# Minibinder substitutions against an Acidobacteriota POTRA domain-containing protein

Target sequence: MHSFRMARLLVLAIPFYAATQSDYVSIKHKFELIETERLKPGSRVTLSPQELNAYVREELPKTVPDGIREPKLELGSGSATGSALVDFVKLRKAQGKAPGWLMRQLLAGEHPVTVVARIQSSGGRATAEVQSVEISGMTIEGRMLDFLIQNYLLPYYPEAKIGQPFELSHRMDRLDIKPNQVAVYIK

Starting minibinder: KKKKKKKRRERLEAEIMPLVDAFKRLFKGSPGGPPNSLRGIIKGLFEVAVLLAEAVVAVLERELEEEE

Co-folded model of the target and the binder:
């Protein structure tokens, strides 16, 4: 009877794994097409949420400090939501810092972190605004969020260009973000 | 008051800057992706999420410690 349960788990996992790998290969190819600038002016490339999440799941862990797991991306109308599990103790240790007493008592283990951003673009330029941050159920938005961005993020990471227009690379003209796709337009 | 505010800022900077530097190093090591690329925008969303979350934690730690 143990082999029956093992076979059932394998059957359920195979379609999910195959779809995930296909989505990853698909979006890597689409990134390559955009980044090598081989597409004709006016071309439109669409990315599905499944493709985006396959990319995020496979690649983002390679490019972030230890303590960040299970990144996920959700799309809205003109908006993108990124979430992950953050272990703040591990994150601080990866930076060579000892965890503080609050961190040891209240924030041990993994906590969900979610950021909602609004992205507008046209004419080869984009602007990104942070709408909210949620940490383990606590939502930060409005004036408190603005205070954190202006006083604790932008002074040390002005390259984030939150609220400031920036040029899109690779001849991208605009990003049209909808719940079921991102359409990338090439100029 | 001015000295205490300056000292608090210096400590918060010490807590945030190493993460910013780590994200910048990891991003630079990623081939084919300038920061304003599609890959860079996706990565930037998560970098901002983590940095803002760390800033919240750092602020809360300082506020509670000062309350005695």

All structures and binding effects described here, however plausible, were computed rather than measured.

## A22L/I41L

In our computational screen, A22L/I41L was predicted to leave binding about unchanged, so the starting design remained the incumbent, the design to beat. In the binder's first helix, L22 settled against target P65 and A94, where alanine had only grazed the surface. In the second helix, L41 kept isoleucine's contact with target F166.

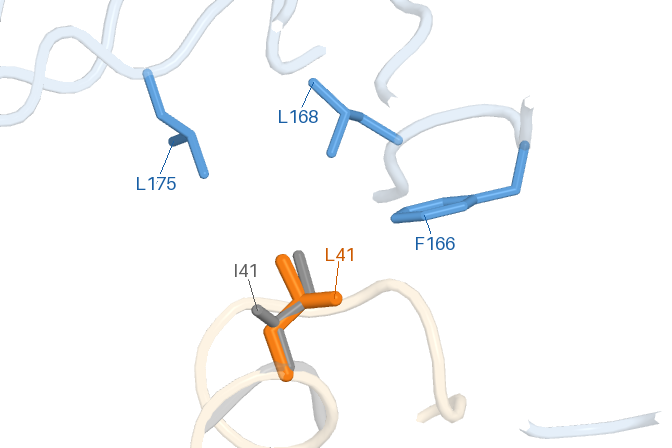
I41L beside target F166, L168 and L175, with the old side chain gray, the new one orange and target residues blue. In every panel, a dashed line is a polar contact in that particular model; a bond that most other predictions lack is treated as absent in the text.

## V50L/E54Q

When V50L/E54Q was introduced into the incumbent's second helix, predicted binding held steady. Leucine met target I68 as valine had. Q54 gave up a salt bridge to target R92 but lay against L91 and hydrogen-bonded to Q95, possibly an even exchange. Neither substitution was kept.

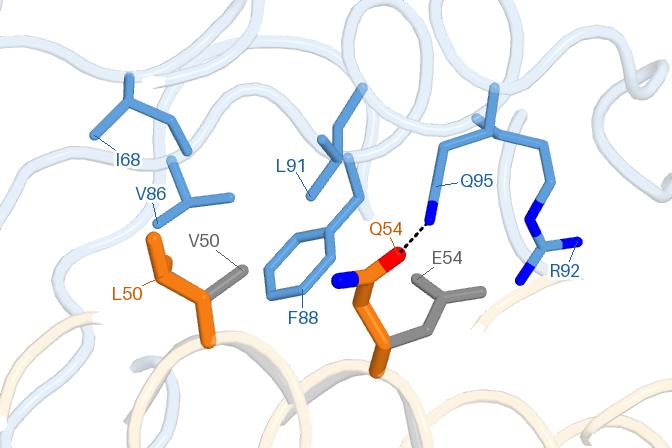
V50L/E54Q with target I68, F88, L91, R92 and Q95.

## P18Q/N36K

The binding outlook for P18Q/N36K was likely neutral, and the incumbent stayed. Q18 hydrogen-bonded to target K97, whereas proline had only brushed Q95. In the binder's connecting loop, K36 preserved contact with target F166 and the backbone hydrogen bonds to S169, which need no particular side chain.

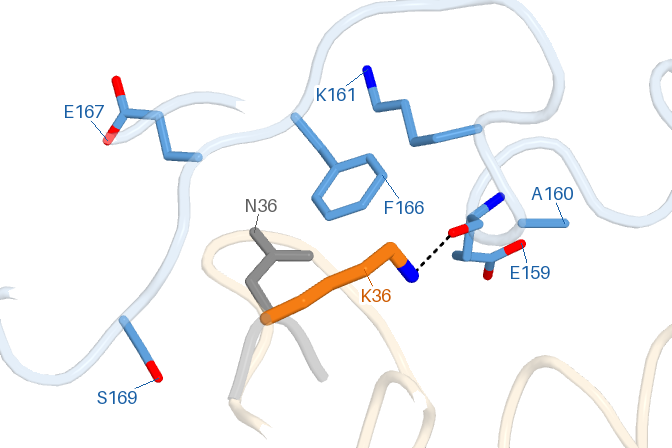
N36K with target E159, K161, F166, E167 and S169.

## E54Q/V57L

With E54Q/V57L applied, predicted binding was maintained, and the mutant was set aside. Q54 again traded target R92 for L91 and Q95. The longer L57 added target M103 to valine's partners, F88 and L107, without evident benefit to the pair.

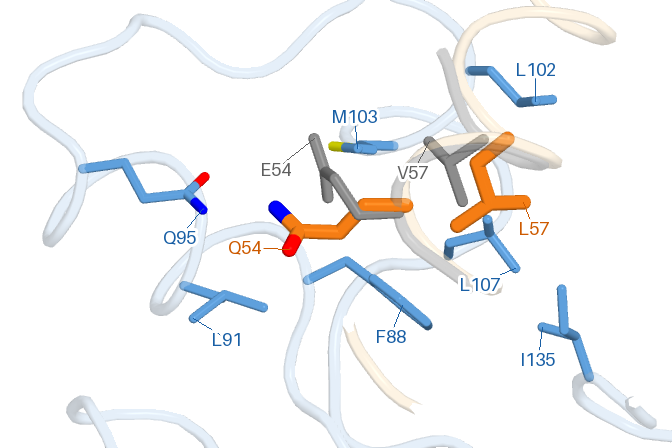
E54Q/V57L with target F88, L91, Q95, M103 and L107.

## E15D/V56I

After E15D/V56I, the computed affinity was about the same, leaving the incumbent in place. Either acid at binder position 15 stayed at the fringe of target K97. Binder I56 reached beyond target I135 and I140 to V133 and L148, so this hydrophobic patch apparently had room for another methylene.

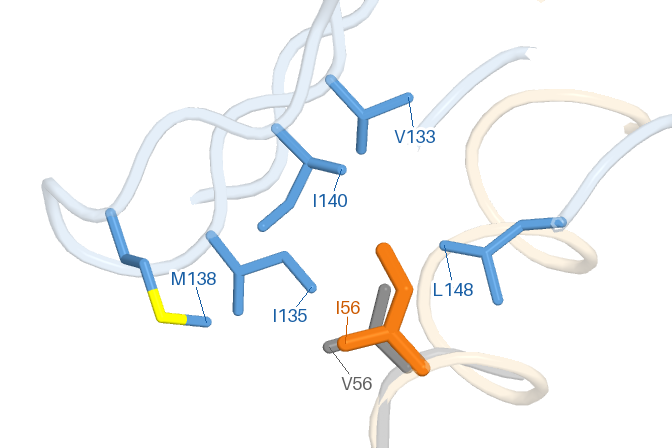
V56I among target V133, I135, I140 and L148.

## L19V/A53Y

L19V/A53Y was a predicted loss for binding and was rejected. Shortening binder L19 removed its contacts with target L91 and Q95. Alanine 53 had nestled among target F88, V113 and I135, and tyrosine no longer met V113. Lost reach in the first helix or a bulky, polar-tipped ring in a hydrophobic site could each have been responsible.

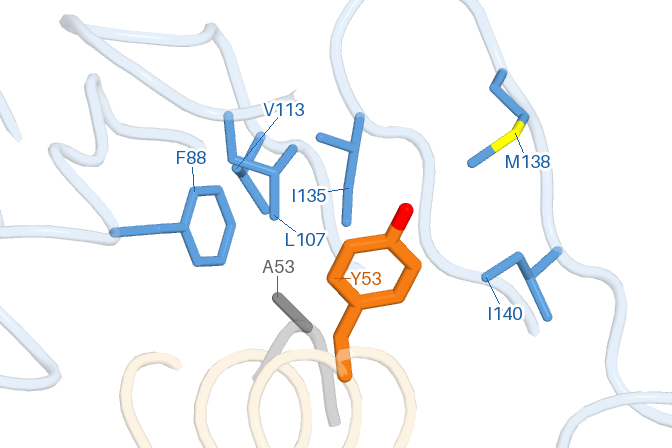
A53Y with target F88, V113 and I135.

## M17K/A55I

In the screen, M17K/A55I was predicted to strengthen binding, and this mutant became the incumbent. K17 lay against target Y156 as methionine had. I55 extended alanine's contact with target Y152 to L153. Elsewhere, binder E13 and I16 met target Y152, and binder R9 hydrogen-bonded to N151. Fuller hydrophobic packing at position 55 was a plausible cause, though neither substitution was tested alone.

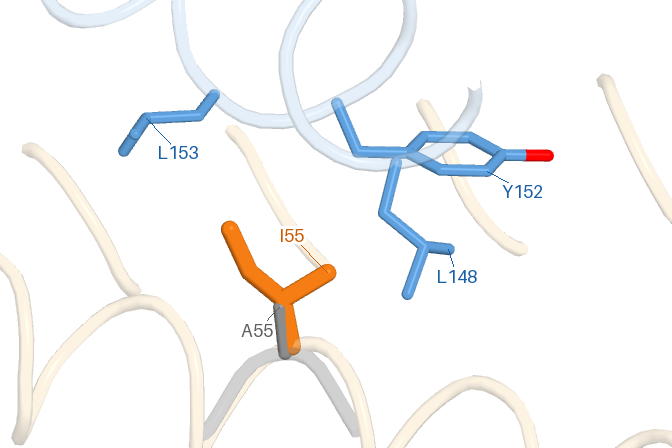
A55I beside target L148, Y152 and L153.

## P31N/L51R

When P31N/L51R entered the new incumbent, modelled binding declined, and both were dropped. Binder loop position 31 made no lasting contact with either residue. R51 retained leucine's partners, target L153 and Y157, but put a charge against these largely nonpolar side chains, and binder K24 lost its salt bridge to target E159. Removing proline might also have loosened the loop.

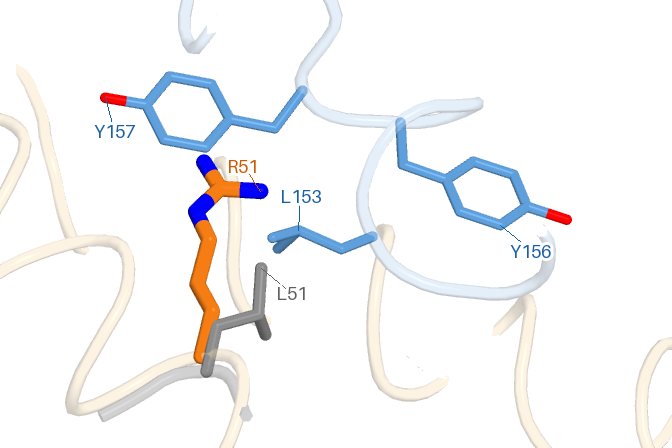
L51R with target L153, Y156 and Y157.

## L19R/F46N

For L19R/F46N, the binding outlook was likely negative, so the incumbent stood. Binder F46 had filled a pocket lined by target V56, L60, P71, K72, G82 and S83, and the small, polar asparagine reached only L60. Leucine 19 had come to rest against target R92, where arginine now brought like charges together. Both the emptied pocket and the repulsion could have contributed.

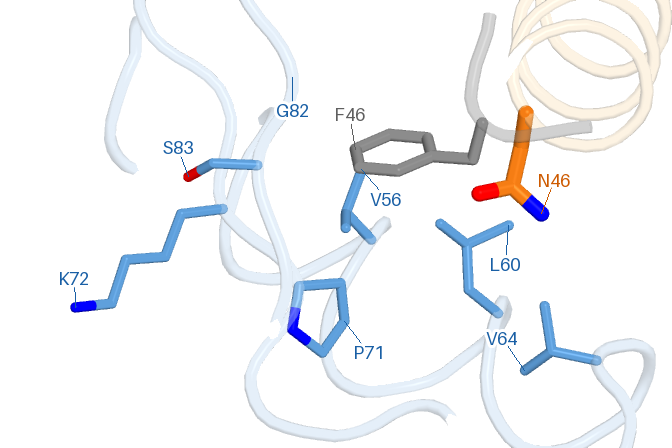
F46N with target V56, L60, P71, K72, G82 and S83.

## V50L/E54Q

With V50L/E54Q applied to the incumbent carrying M17K/A55I, binding was again presumably maintained, and the pair was not adopted. L50 still met target I68. Q54 preserved the glutamate's contacts with target F88, L91 and Q95 but lacked its salt bridge to R92, suggesting that the charge was dispensable.

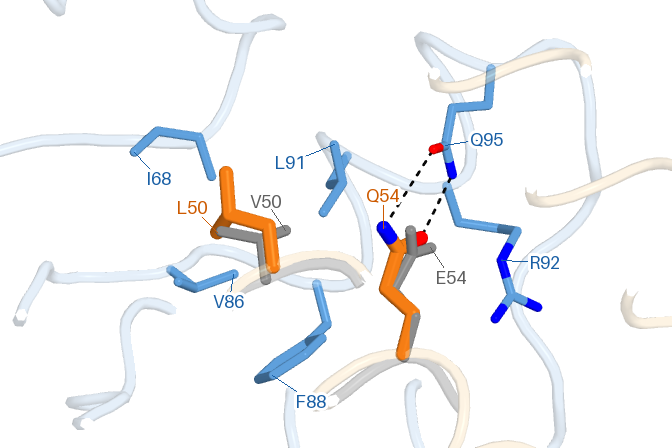
V50L/E54Q with target I68, F88, L91, R92 and Q95.

## A49W/A53F

After A49W/A53F, the predicted affinity was far lower, and the mutant was discarded. W49 spread from target V115 onto S83, A84, V86 and V113, while F53 added V115 and V133 to alanine's partners. However, binder L45 lost target A80 and G82. Two large rings in place of methyl groups probably kept the second helix from seating properly, despite their wider contacts.

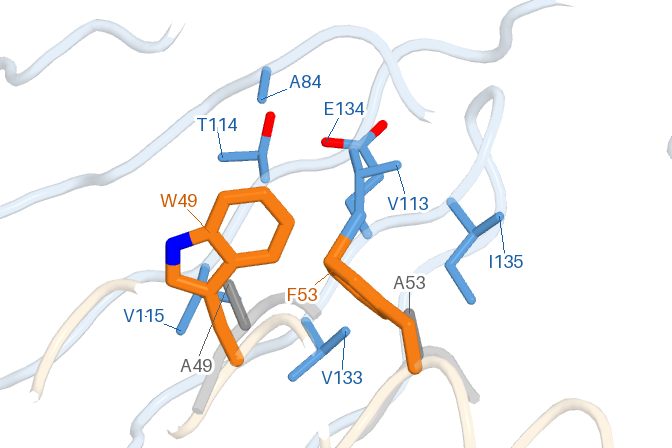
A49W/A53F with target A84, V113, V115, V133 and I135.

## L19Y/A53L

L19Y/A53L was a loss for computed binding and was not retained. Y19 hydrogen-bonded to target R92 and reached K97, and L53 added target V133 to alanine's contacts. These local gains did not explain the decline, although binder R9 and E13 lost target N151 and Y152, respectively. Crowding at position 53 would fit the tyrosine, phenylalanine and leucine mutants alike, but each carried a second substitution.

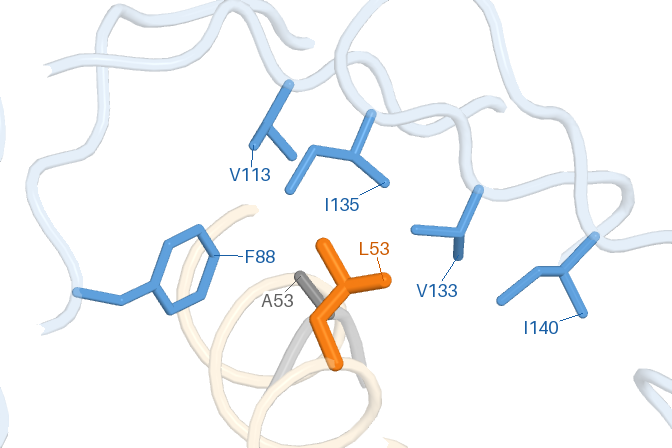
A53L among target F88, V113, V133 and I135.

## R9K/S37T

The screen predicted that R9K/S37T would leave binding essentially unchanged, and the incumbent remained. K9 preserved arginine's hydrogen bond to target N151. In the binder loop, T37 lost serine's backbone hydrogen bond to target S169 and only skimmed that region, so this bond appeared nonessential.

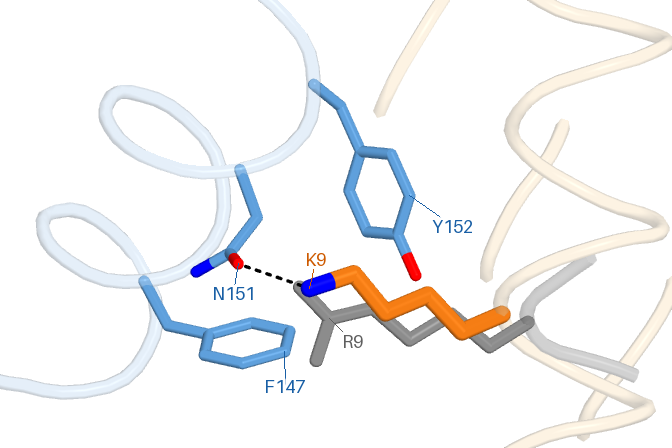
R9K near target F147, N151 and Y152.

## V20W/V50A

When V20W/V50A was introduced, predicted binding fell, and the mutant was rejected. W20 kept valine's contacts with target Y156 and Y157 and added a hydrogen bond to the Y156 backbone. A50 largely withdrew from target I68, which both valine and leucine had covered. That gap may have been costly, though the bulk of tryptophan could not be excluded.

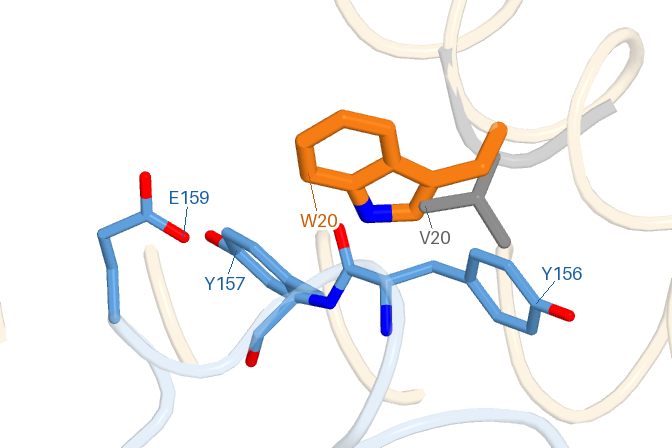
V20W beside target Y156, Y157 and E159.

## R8L/D21L

The binding outlook for R8L/D21L was likely positive, and it became the incumbent. Both substitutions replaced charged residues in the first helix. Position 8 stayed clear of the target, and L21 merely grazed target Y156, where aspartate had made no lasting contact. Elsewhere, binder L19 gained target Q95 and K97, and binder L60 gained L102. Direct contacts at the substituted positions explained little, although leucine's strong helix propensity relative to aspartate might have helped.

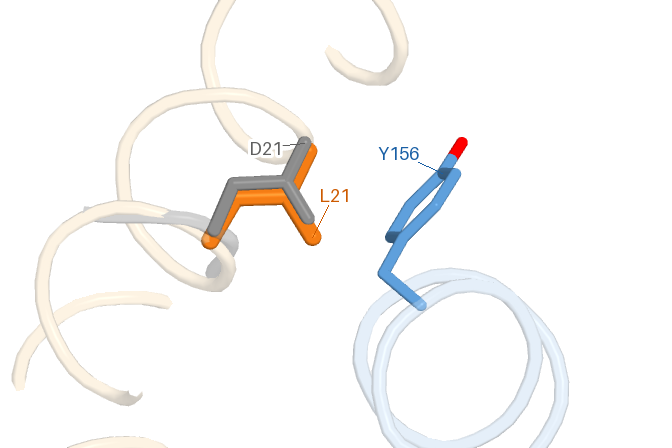
D21L near target Y156.

## P34K/K43I

With P34K/K43I applied, modelled binding stayed about level, and neither was carried forward. K34 reached target H170 from a loop position that had been out of contact, and I43 added target Y55 to lysine's contact with target L60. Binder N36 and S37 each lost a backbone hydrogen bond to target S169, perhaps offsetting these additions.

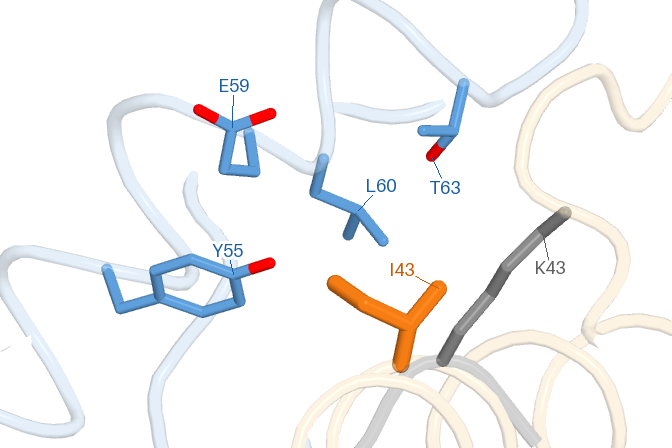
K43I with target Y55, E59, L60 and T63.

## R9H/K43N

After R9H/K43N, the expected affinity was much the same, and the incumbent held. H9 hydrogen-bonded to target Y152 in place of arginine's partner, N151. N43 still met target L60, as lysine and isoleucine had, suggesting a permissive position.

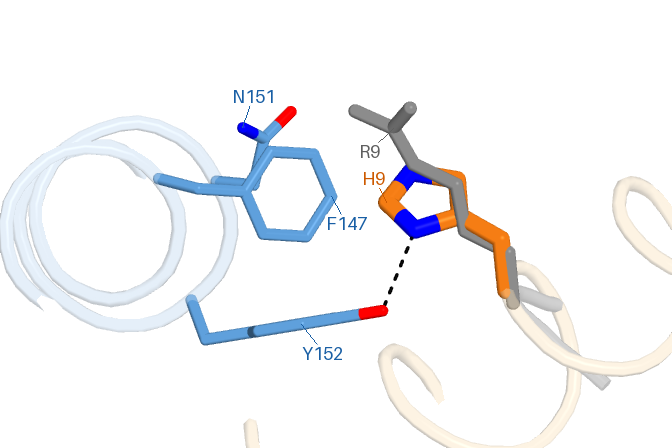
R9H near target F147, N151 and Y152.

## The final design and the target's preferences

The best design carried R8L/M17K/D21L/A55I. It was predicted to bind better than the starting design, and its interface was modelled with confidence.

Final minibinder: KKKKKKKLRERLEAEIKPLVLAFKRLFKGSPGGPPNSLRGIIKGLFEVAVLLAEIVVAVLERELEEEE

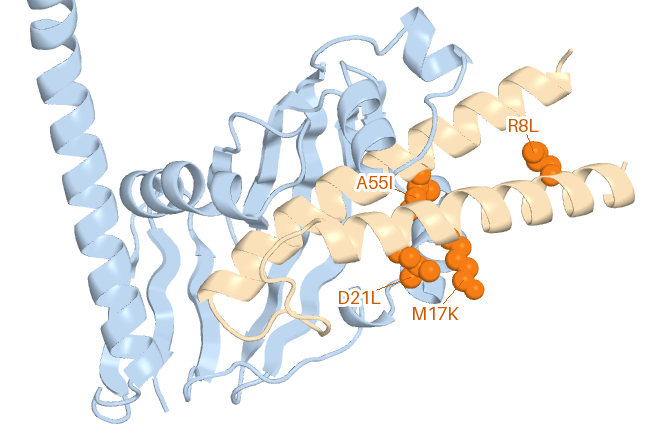
The final complex, with the target pale blue, the binder pale orange and side chains that differ from the start as orange spheres.

The predictions favored a closely fitted, mostly hydrophobic second helix. Its apparent requirements were a large nonpolar side chain such as F46 in the pocket between target V56, P71 and G82, small alanines at 49 and 53 against target V113, V115 and F88, and aliphatic residues at 50, 51 and 55 against target I68, Y157 and Y152/L153. Binder L38 and L52, never varied, made further broad hydrophobic contacts.

In the first helix, the predictions favored retaining L19 near target R92 and Q95, along with the face covering target Y152 and Y156. Binder positions 9, 36, 43 and 54 accepted other side chains, and the salt bridge to target R92 seemed optional.

The changes to avoid, according to the models, were bulk at 49 and 53, a small polar residue at 46, a charge at 51, truncation at 50, and valine, arginine or tyrosine at 19. Because every mutant carried two substitutions, these assignments remained inferences. Added contacts alone were a poor guide, since the steepest predicted decline came with side chains that touched more of the target.